Design review of a minibinder against an Actinomycetes DUF6879 domain-containing protein

The starting design is a 92-residue minibinder that rests its third and fourth helices and nearby loops against the target, a DUF6879 domain-containing protein. All structures and outcomes here are computed predictions, not measurements.

Target sequence: MGTPLTDDEFADQLRMFDHTAFRLELQPAYLEPSEHDTVAKFLAGSPEPPTQVPGLAAWFEQIAELTQQGKRIERVRVHEDPPTDYQRWERWIGRWNVEAGEEIHYLTRARAHEIGLLPAAGNVDWWLLDSSRLIMMRFDEVGHRISNELVTDPATVVQACAWRDLAVHYAAPTNARSAAA

Starting design: MSKREKYFEILMEIIEAMFAEVGVELNEEIKEEIEETFKQNPRVSAYSMFIFSILLVLEKHSDELSPETIEKLKKLLKYYEKNDIRIYIDLD

Predicted complex (target, then binder):
């Protein structure tokens, strides 16, 4: 059972963790109103620079500040093969996240099943903060965010730690990560 | 005794020693919960179990602990949060 977070409280959690943040992304697409126009431009073949989209620019700045402080921000994206239109956009934009300092790993949904991550992890996204607290992010069937809940139950948190480590161990590196090697 | 059971005996000795360093003796209920959680998570790392054990004690034991002991546990938790070594041993 979790404690509901307002949008501001959720944002504060992502600014104020001490050492590590890890996100599991499970939805085939997300319907974020602030992304609608930039995603549409990308799909039409006329992508705008992501650094000129205010919400994305703010996130890149936040990643850079946190990683400059020695903190680690990491995520695993579970994608379809072939990827959805939204996931094609995510793969294109991911270079900027990585350049800002975020670690992004990808798994196909089929691979997530093969390694035992799915169906066990269910269909709820989450942020695991400092390996000791969890923010459960629930979405409806079309990708609208319904709720964010802070979960500190030790058994639930340790299970997420194990799922994080499984997912990271088997995930493929990003293209930007490969170029940097 | 299986390799996994032998491993858990060692892990539990380490967890108990960790708590002893801060003046905490684990009761049987807590030890049983640590064991059950280990069994339910076959790929869990040792550091995740250290973090779990500290969180469990803070959740279930804090009203029986001095403020000084609670602060020692919180510092120990921060140590493992910062130094989380994500290594597990494949035991079958």

On binder helix 3, I51, F52, L55 and E59 cover target S131, S132, P154, A155 and V158. Helix 4 meets the target loops around D18 and D130, and binder R86 reaches a cluster of charges that includes target E74 and D165.

Candidate 1 is I51F/F52W/E59Y. The original I51 touches target S131 and S132, F52 covers target P154, A155 and V158, and E59 lies near target D153. The complex is predicted to be far weaker than the starting one. No reliable placement emerges, perhaps because three larger side chains crowd one helix face.

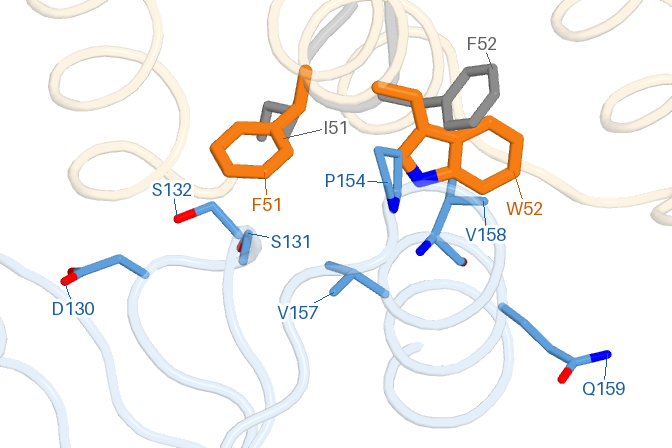
F52W and I51F overlaid on the earlier pose near target S131 and P154, with old side chains gray, new ones orange and target residues blue. In every panel, a dashed line is a polar contact in that particular model; the description keeps to bonds found in a majority of the models.

Candidate 2, M49I/E59L/R86K, alters a light contact with target V158, packing on target P154 and salt bridges to target E74 and D165, respectively. Modeling suggests a large loss of affinity. The binding geometry is uncertain, though lysine may be unable to reproduce arginine's broad hydrogen bonding.

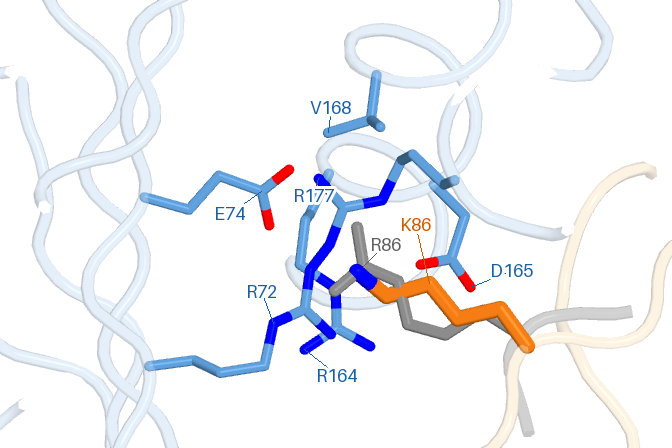
R86K with target E74, R164 and D165.

Candidate 3, K78T/R86D, replaces the salt-bridge partners of target D18 and of target E74 and D165. The mutant should bind much less avidly than the running best. T78 only grazes target H19, and D86 target H169. Putting an acid where arginine paired with two acids is a plausible cost.

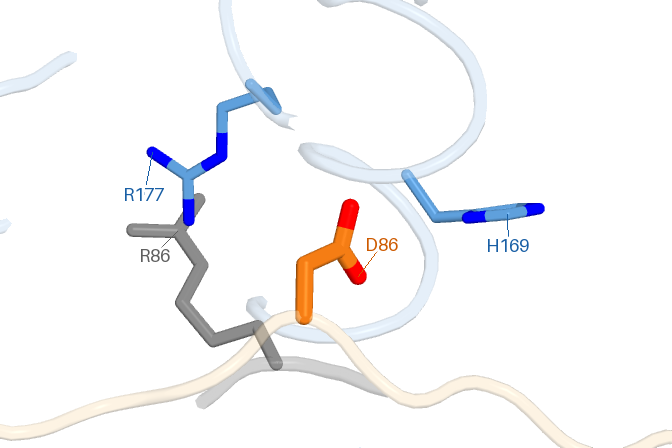
R86D near target H169 and R177, with the old binder overlaid on the new pose.

Candidate 4 is S45M/E59K/E81D. S45 grazes target D165, E59 neighbors target D153, and E81 hydrogen-bonds to target S132. The variant is predicted to bind less tightly. K59 gains a salt bridge to target D153, M45 rests on target D165, and D81 bonds to target T20 and S131. These favorable-looking contacts do not explain the decline.

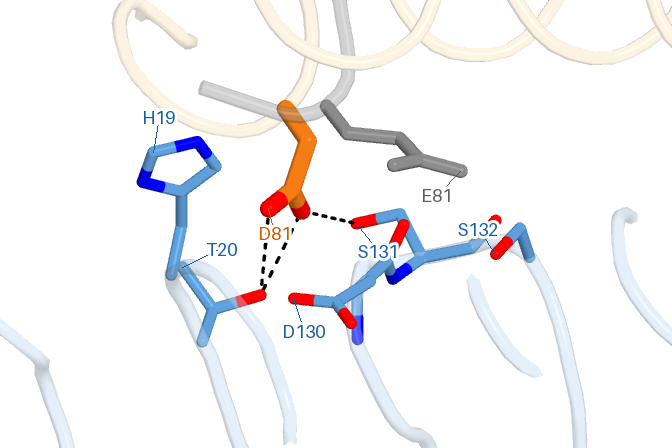
E81D with target T20, D130 and S131.

Candidate 5, I51F/L55S/E59R, changes the helix face over target S131, S132 and P154. In the model, affinity falls sharply. R59 bonds to target T152, but S55 no longer reaches target S132. Trading leucine for a small polar side chain probably leaves this patch poorly covered.

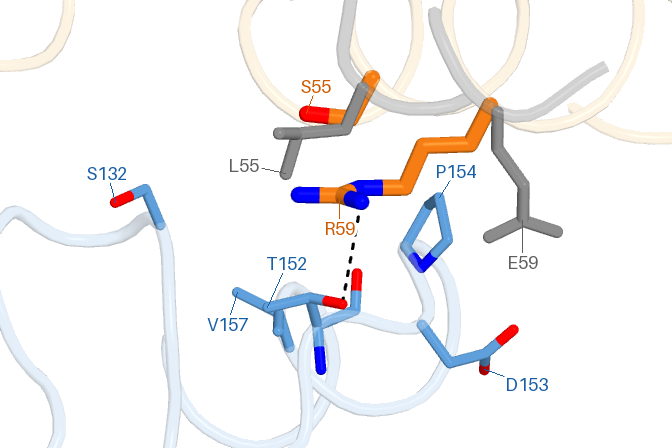
E59R and L55S with target S132, T152 and P154.

Candidate 6 is R43H/F50K. R43 leans on target L166, while F50 has no lasting target contact. The mutant should bind less avidly. H43 keeps the contact and K50 makes none, so the cost may be indirect, with lysine disturbing the binder's own packing.

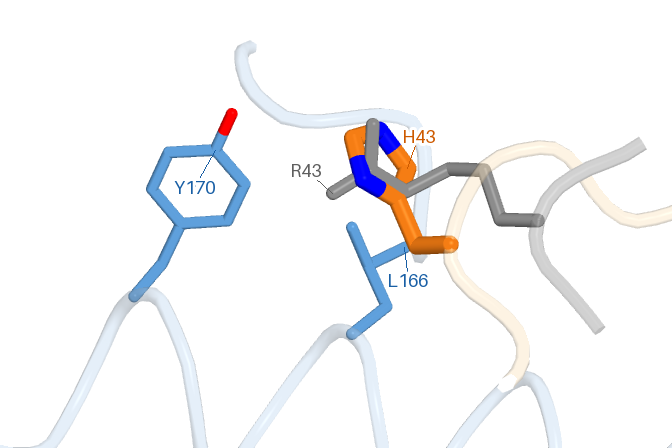
R43H with target L166 and Y170.

Candidate 7, I51L/E81D, changes two residues that touch target S132. The predicted complex is weaker than that of the running best. L51 scarcely reaches target S131, and D81 again bonds to target T20 and S131. Leucine may fit this loop less snugly than isoleucine, although its effect is not isolated.

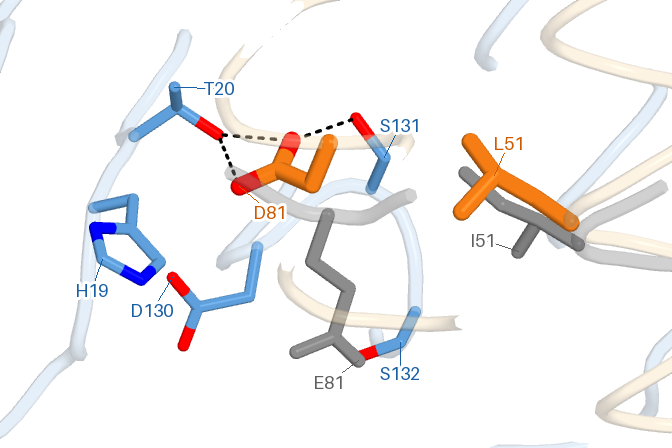
E81D and I51L with target T20, S131 and S132.

Candidate 8 is S45D/K78F. S45 sits at the edge of target D165, and K78 pairs with target D18. Modeling suggests that the binder loses much of its affinity. There is no dependable pose to inspect, but repulsion between D45 and target D165 is one possibility.

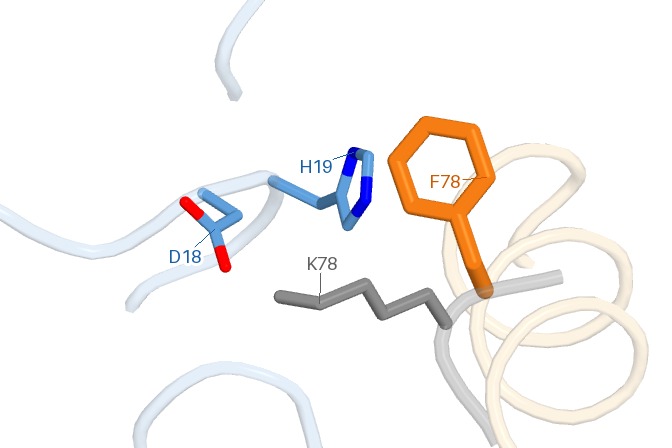
K78F with target D18 and H19.

Candidate 9 is R43F/V44L/R86K. R43 touches target L166, V44 skims target V158 and A162, and R86 bridges target E74 and D165. The mutant should bind far less avidly. F43 and L44 both pack more broadly, yet K86 forms neither salt bridge, which likely outweighs the added packing.

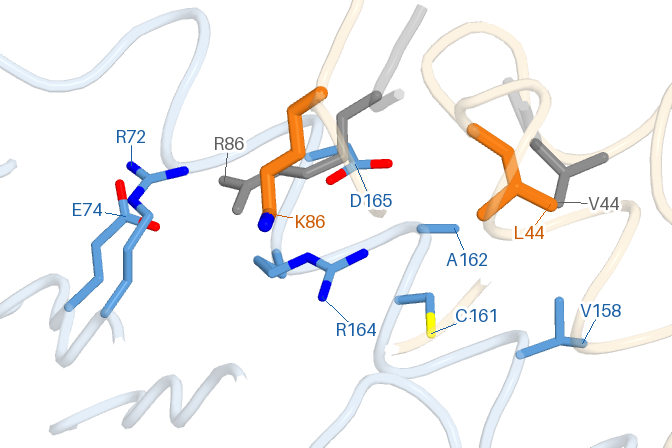
R86K and V44L with target E74, V158, A162 and D165.

Candidate 10, F52L/E81S, shrinks the ring over target P154, A155 and V158 and the acid bonded to target S132. Binding is predicted to be much weaker. L52 loses target A155, and S81 keeps only target D130. Both side chains may be too short to fill their sites.

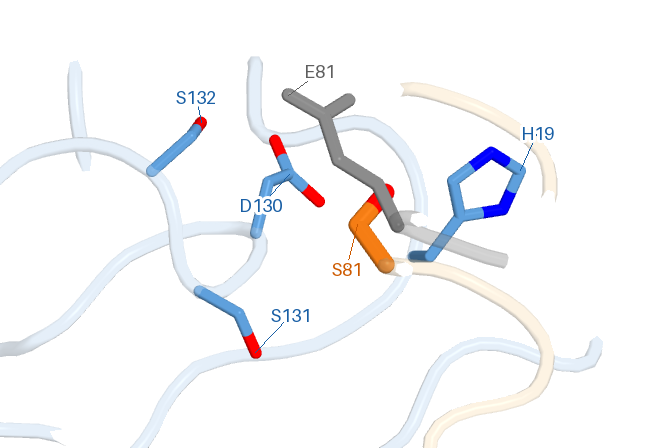
E81S with target D130, S131 and S132.

Candidate 11, K78E/E81P/K82Q, changes the helix 4 residues facing target D18, D130, S132 and H19. The computed affinity drops steeply. No trustworthy pose results; proline, which lacks a backbone amide hydrogen, may distort the helix.

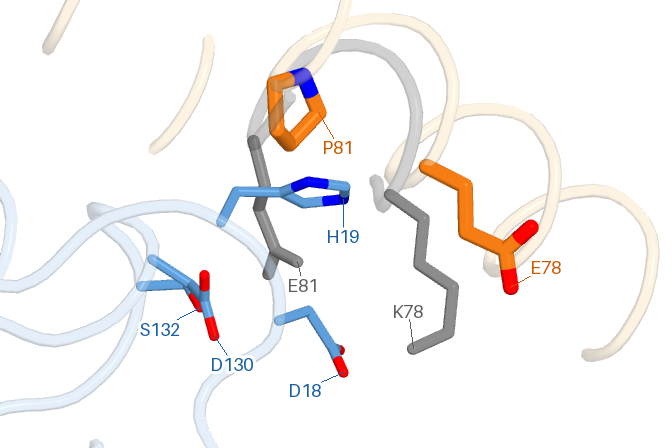
E81P and K78E overlaid on the earlier pose near target D18, H19 and D130.

Candidate 12 is I51L/E59P. I51 lies against target S131 and S132, and E59 against target P154. The mutant should bind much less avidly. Its placement is unresolved, and a proline in helix 3 could compound a poorer fit at position 51.

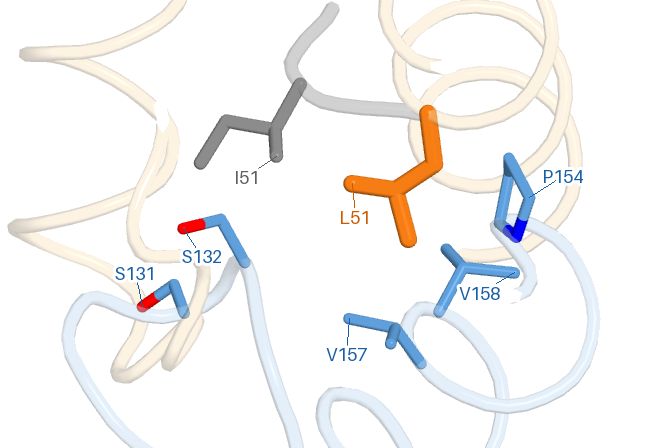
I51L overlaid on the earlier pose near target S131 and S132.

Candidate 13 is S48K/E81Q. S48 lightly touches the target helix around C161, and E81 bonds to target S132. The variant is expected to bind less tightly. Q81 keeps that bond, while K48 pairs with target D165 and binder R86 loses it. The lysine may compete with R86 while being repelled by target R164.

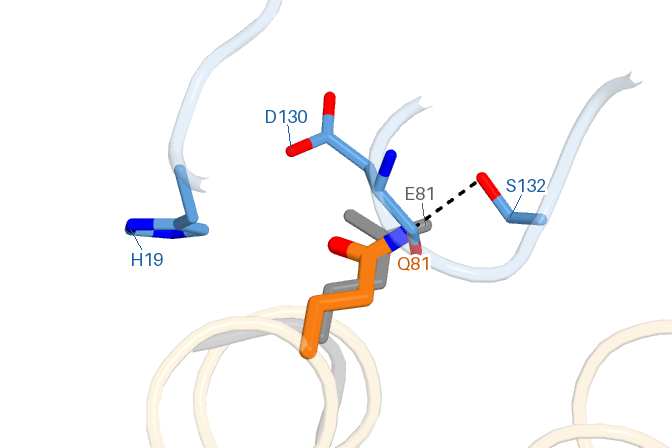
E81Q with target H19, D130 and S132.

Candidate 14 is F52Y/Y88F. F52 covers target P154, A155 and V158, whereas Y88 has no persistent partner. Modeling suggests that the binder gains affinity, and both mutations are carried forward. Y52 keeps the same contacts, F88 settles against target L166, H169 and Y170, and R43 bonds to the backbone of target I115. Without its hydroxyl, the ring at 88 is probably easier to bury, though either mutation could contribute.

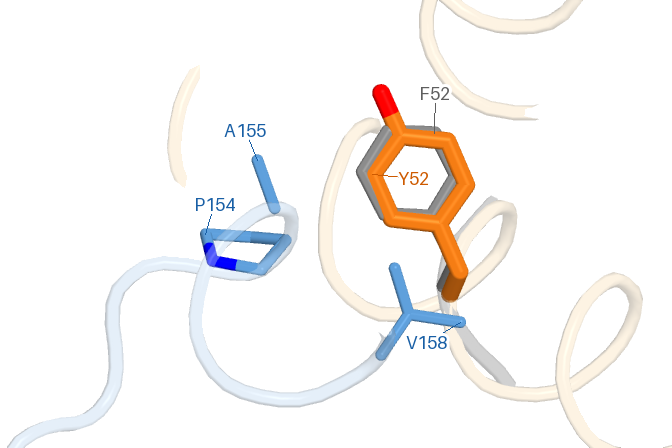
F52Y with target P154, A155 and V158.

Candidate 15 adds N41K/R43K/M49Y. N41 and M49 graze the target near V158, and R43 contacts target I115 and L166. The mutant should bind far less avidly than the new running best. K41 bonds to target Q159, but K43 loses the backbone bond and most of its packing, and Y49 finds no partner. Lysine may be a poor stand-in for arginine's flat head group.

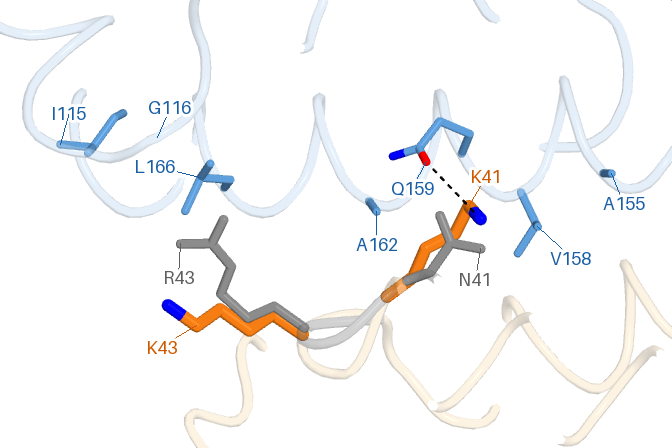
R43K and N41K with target I115, Q159 and L166.

Candidate 16 is K78D/D84L/I87D. K78 pairs with target D18, D84 engages target S131 and R164, and I87 has no stable contact. The predicted complex is tighter than that of the running best, so all three mutations are kept. D78 hydrogen-bonds to target H19, and E81 shifts from target S132 to target H19 and T20. L84 and D87 make little or no contact. The rearranged hydrogen bonds may outweigh the lost salt bridges and the repulsion from target D18.

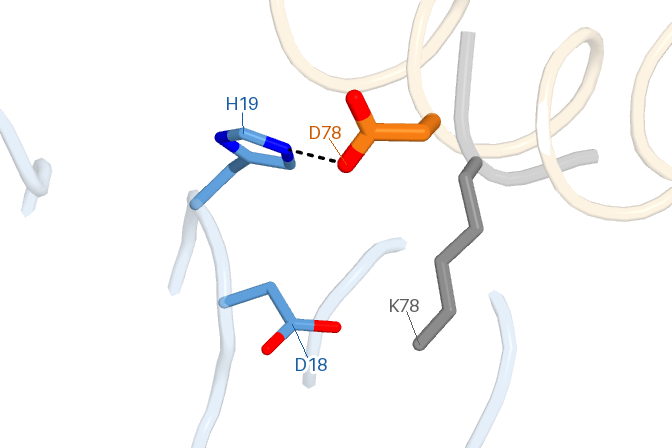
K78D with target D18 and H19.

Candidate 17 is Y52I/E59F/K82I. Y52 spans target P154, A155 and V158, E59 touches target P154, and K82 touches target H19. Modeling suggests a loss of affinity. F59 and I82 keep those partners, but I52 reaches only target V158 and C161, and binder I51 and L55 each lose contact area. Removing the ring at 52 probably unsettles helix 3.

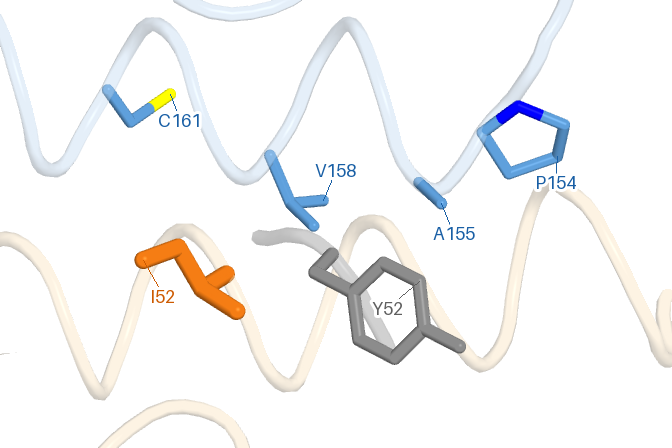
Y52I with target P154, A155, V158 and C161.

The best design overall is candidate 16, which carries F52Y/K78D/D84L/I87D/Y88F. It is predicted to bind far better than the start, with a confidently modeled interface.

Final design: MSKREKYFEILMEIIEAMFAEVGVELNEEIKEEIEETFKQNPRVSAYSMFIYSILLVLEKHSDELSPETIEKLKKLLDYYEKNLIRDFIDLD

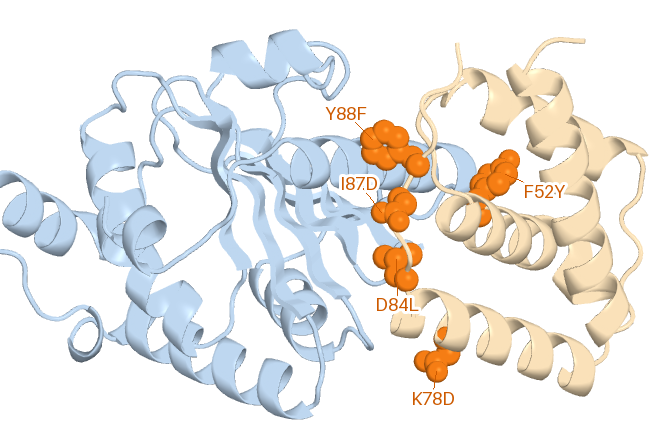
The final complex, with the target pale blue, the binder pale orange and side chains that differ from the start as orange spheres.

The predictions favor a binder with phenylalanine or tyrosine at 52 over target P154, A155 and V158, flanked by I51 and L55 at target S131 and S132. They favor phenylalanine at 88 against target L166 and H169, arginine at 86 paired with target E74, and arginine at 43 reaching the backbone of target I115. On helix 4, they favor aspartate at 78 and glutamate at 81, hydrogen-bonded to target H19, T20 and S131.

The modeled results argue against prolines in the contacting helices, shorter side chains at 52, 55 or 81, lysine in place of either arginine, and enlarging several helix 3 residues at once. Charge matching alone is a poor guide, since the best design keeps binder E59, D78 and E81 close to target acids. Every candidate combines mutations, so each single-position preference remains an inference.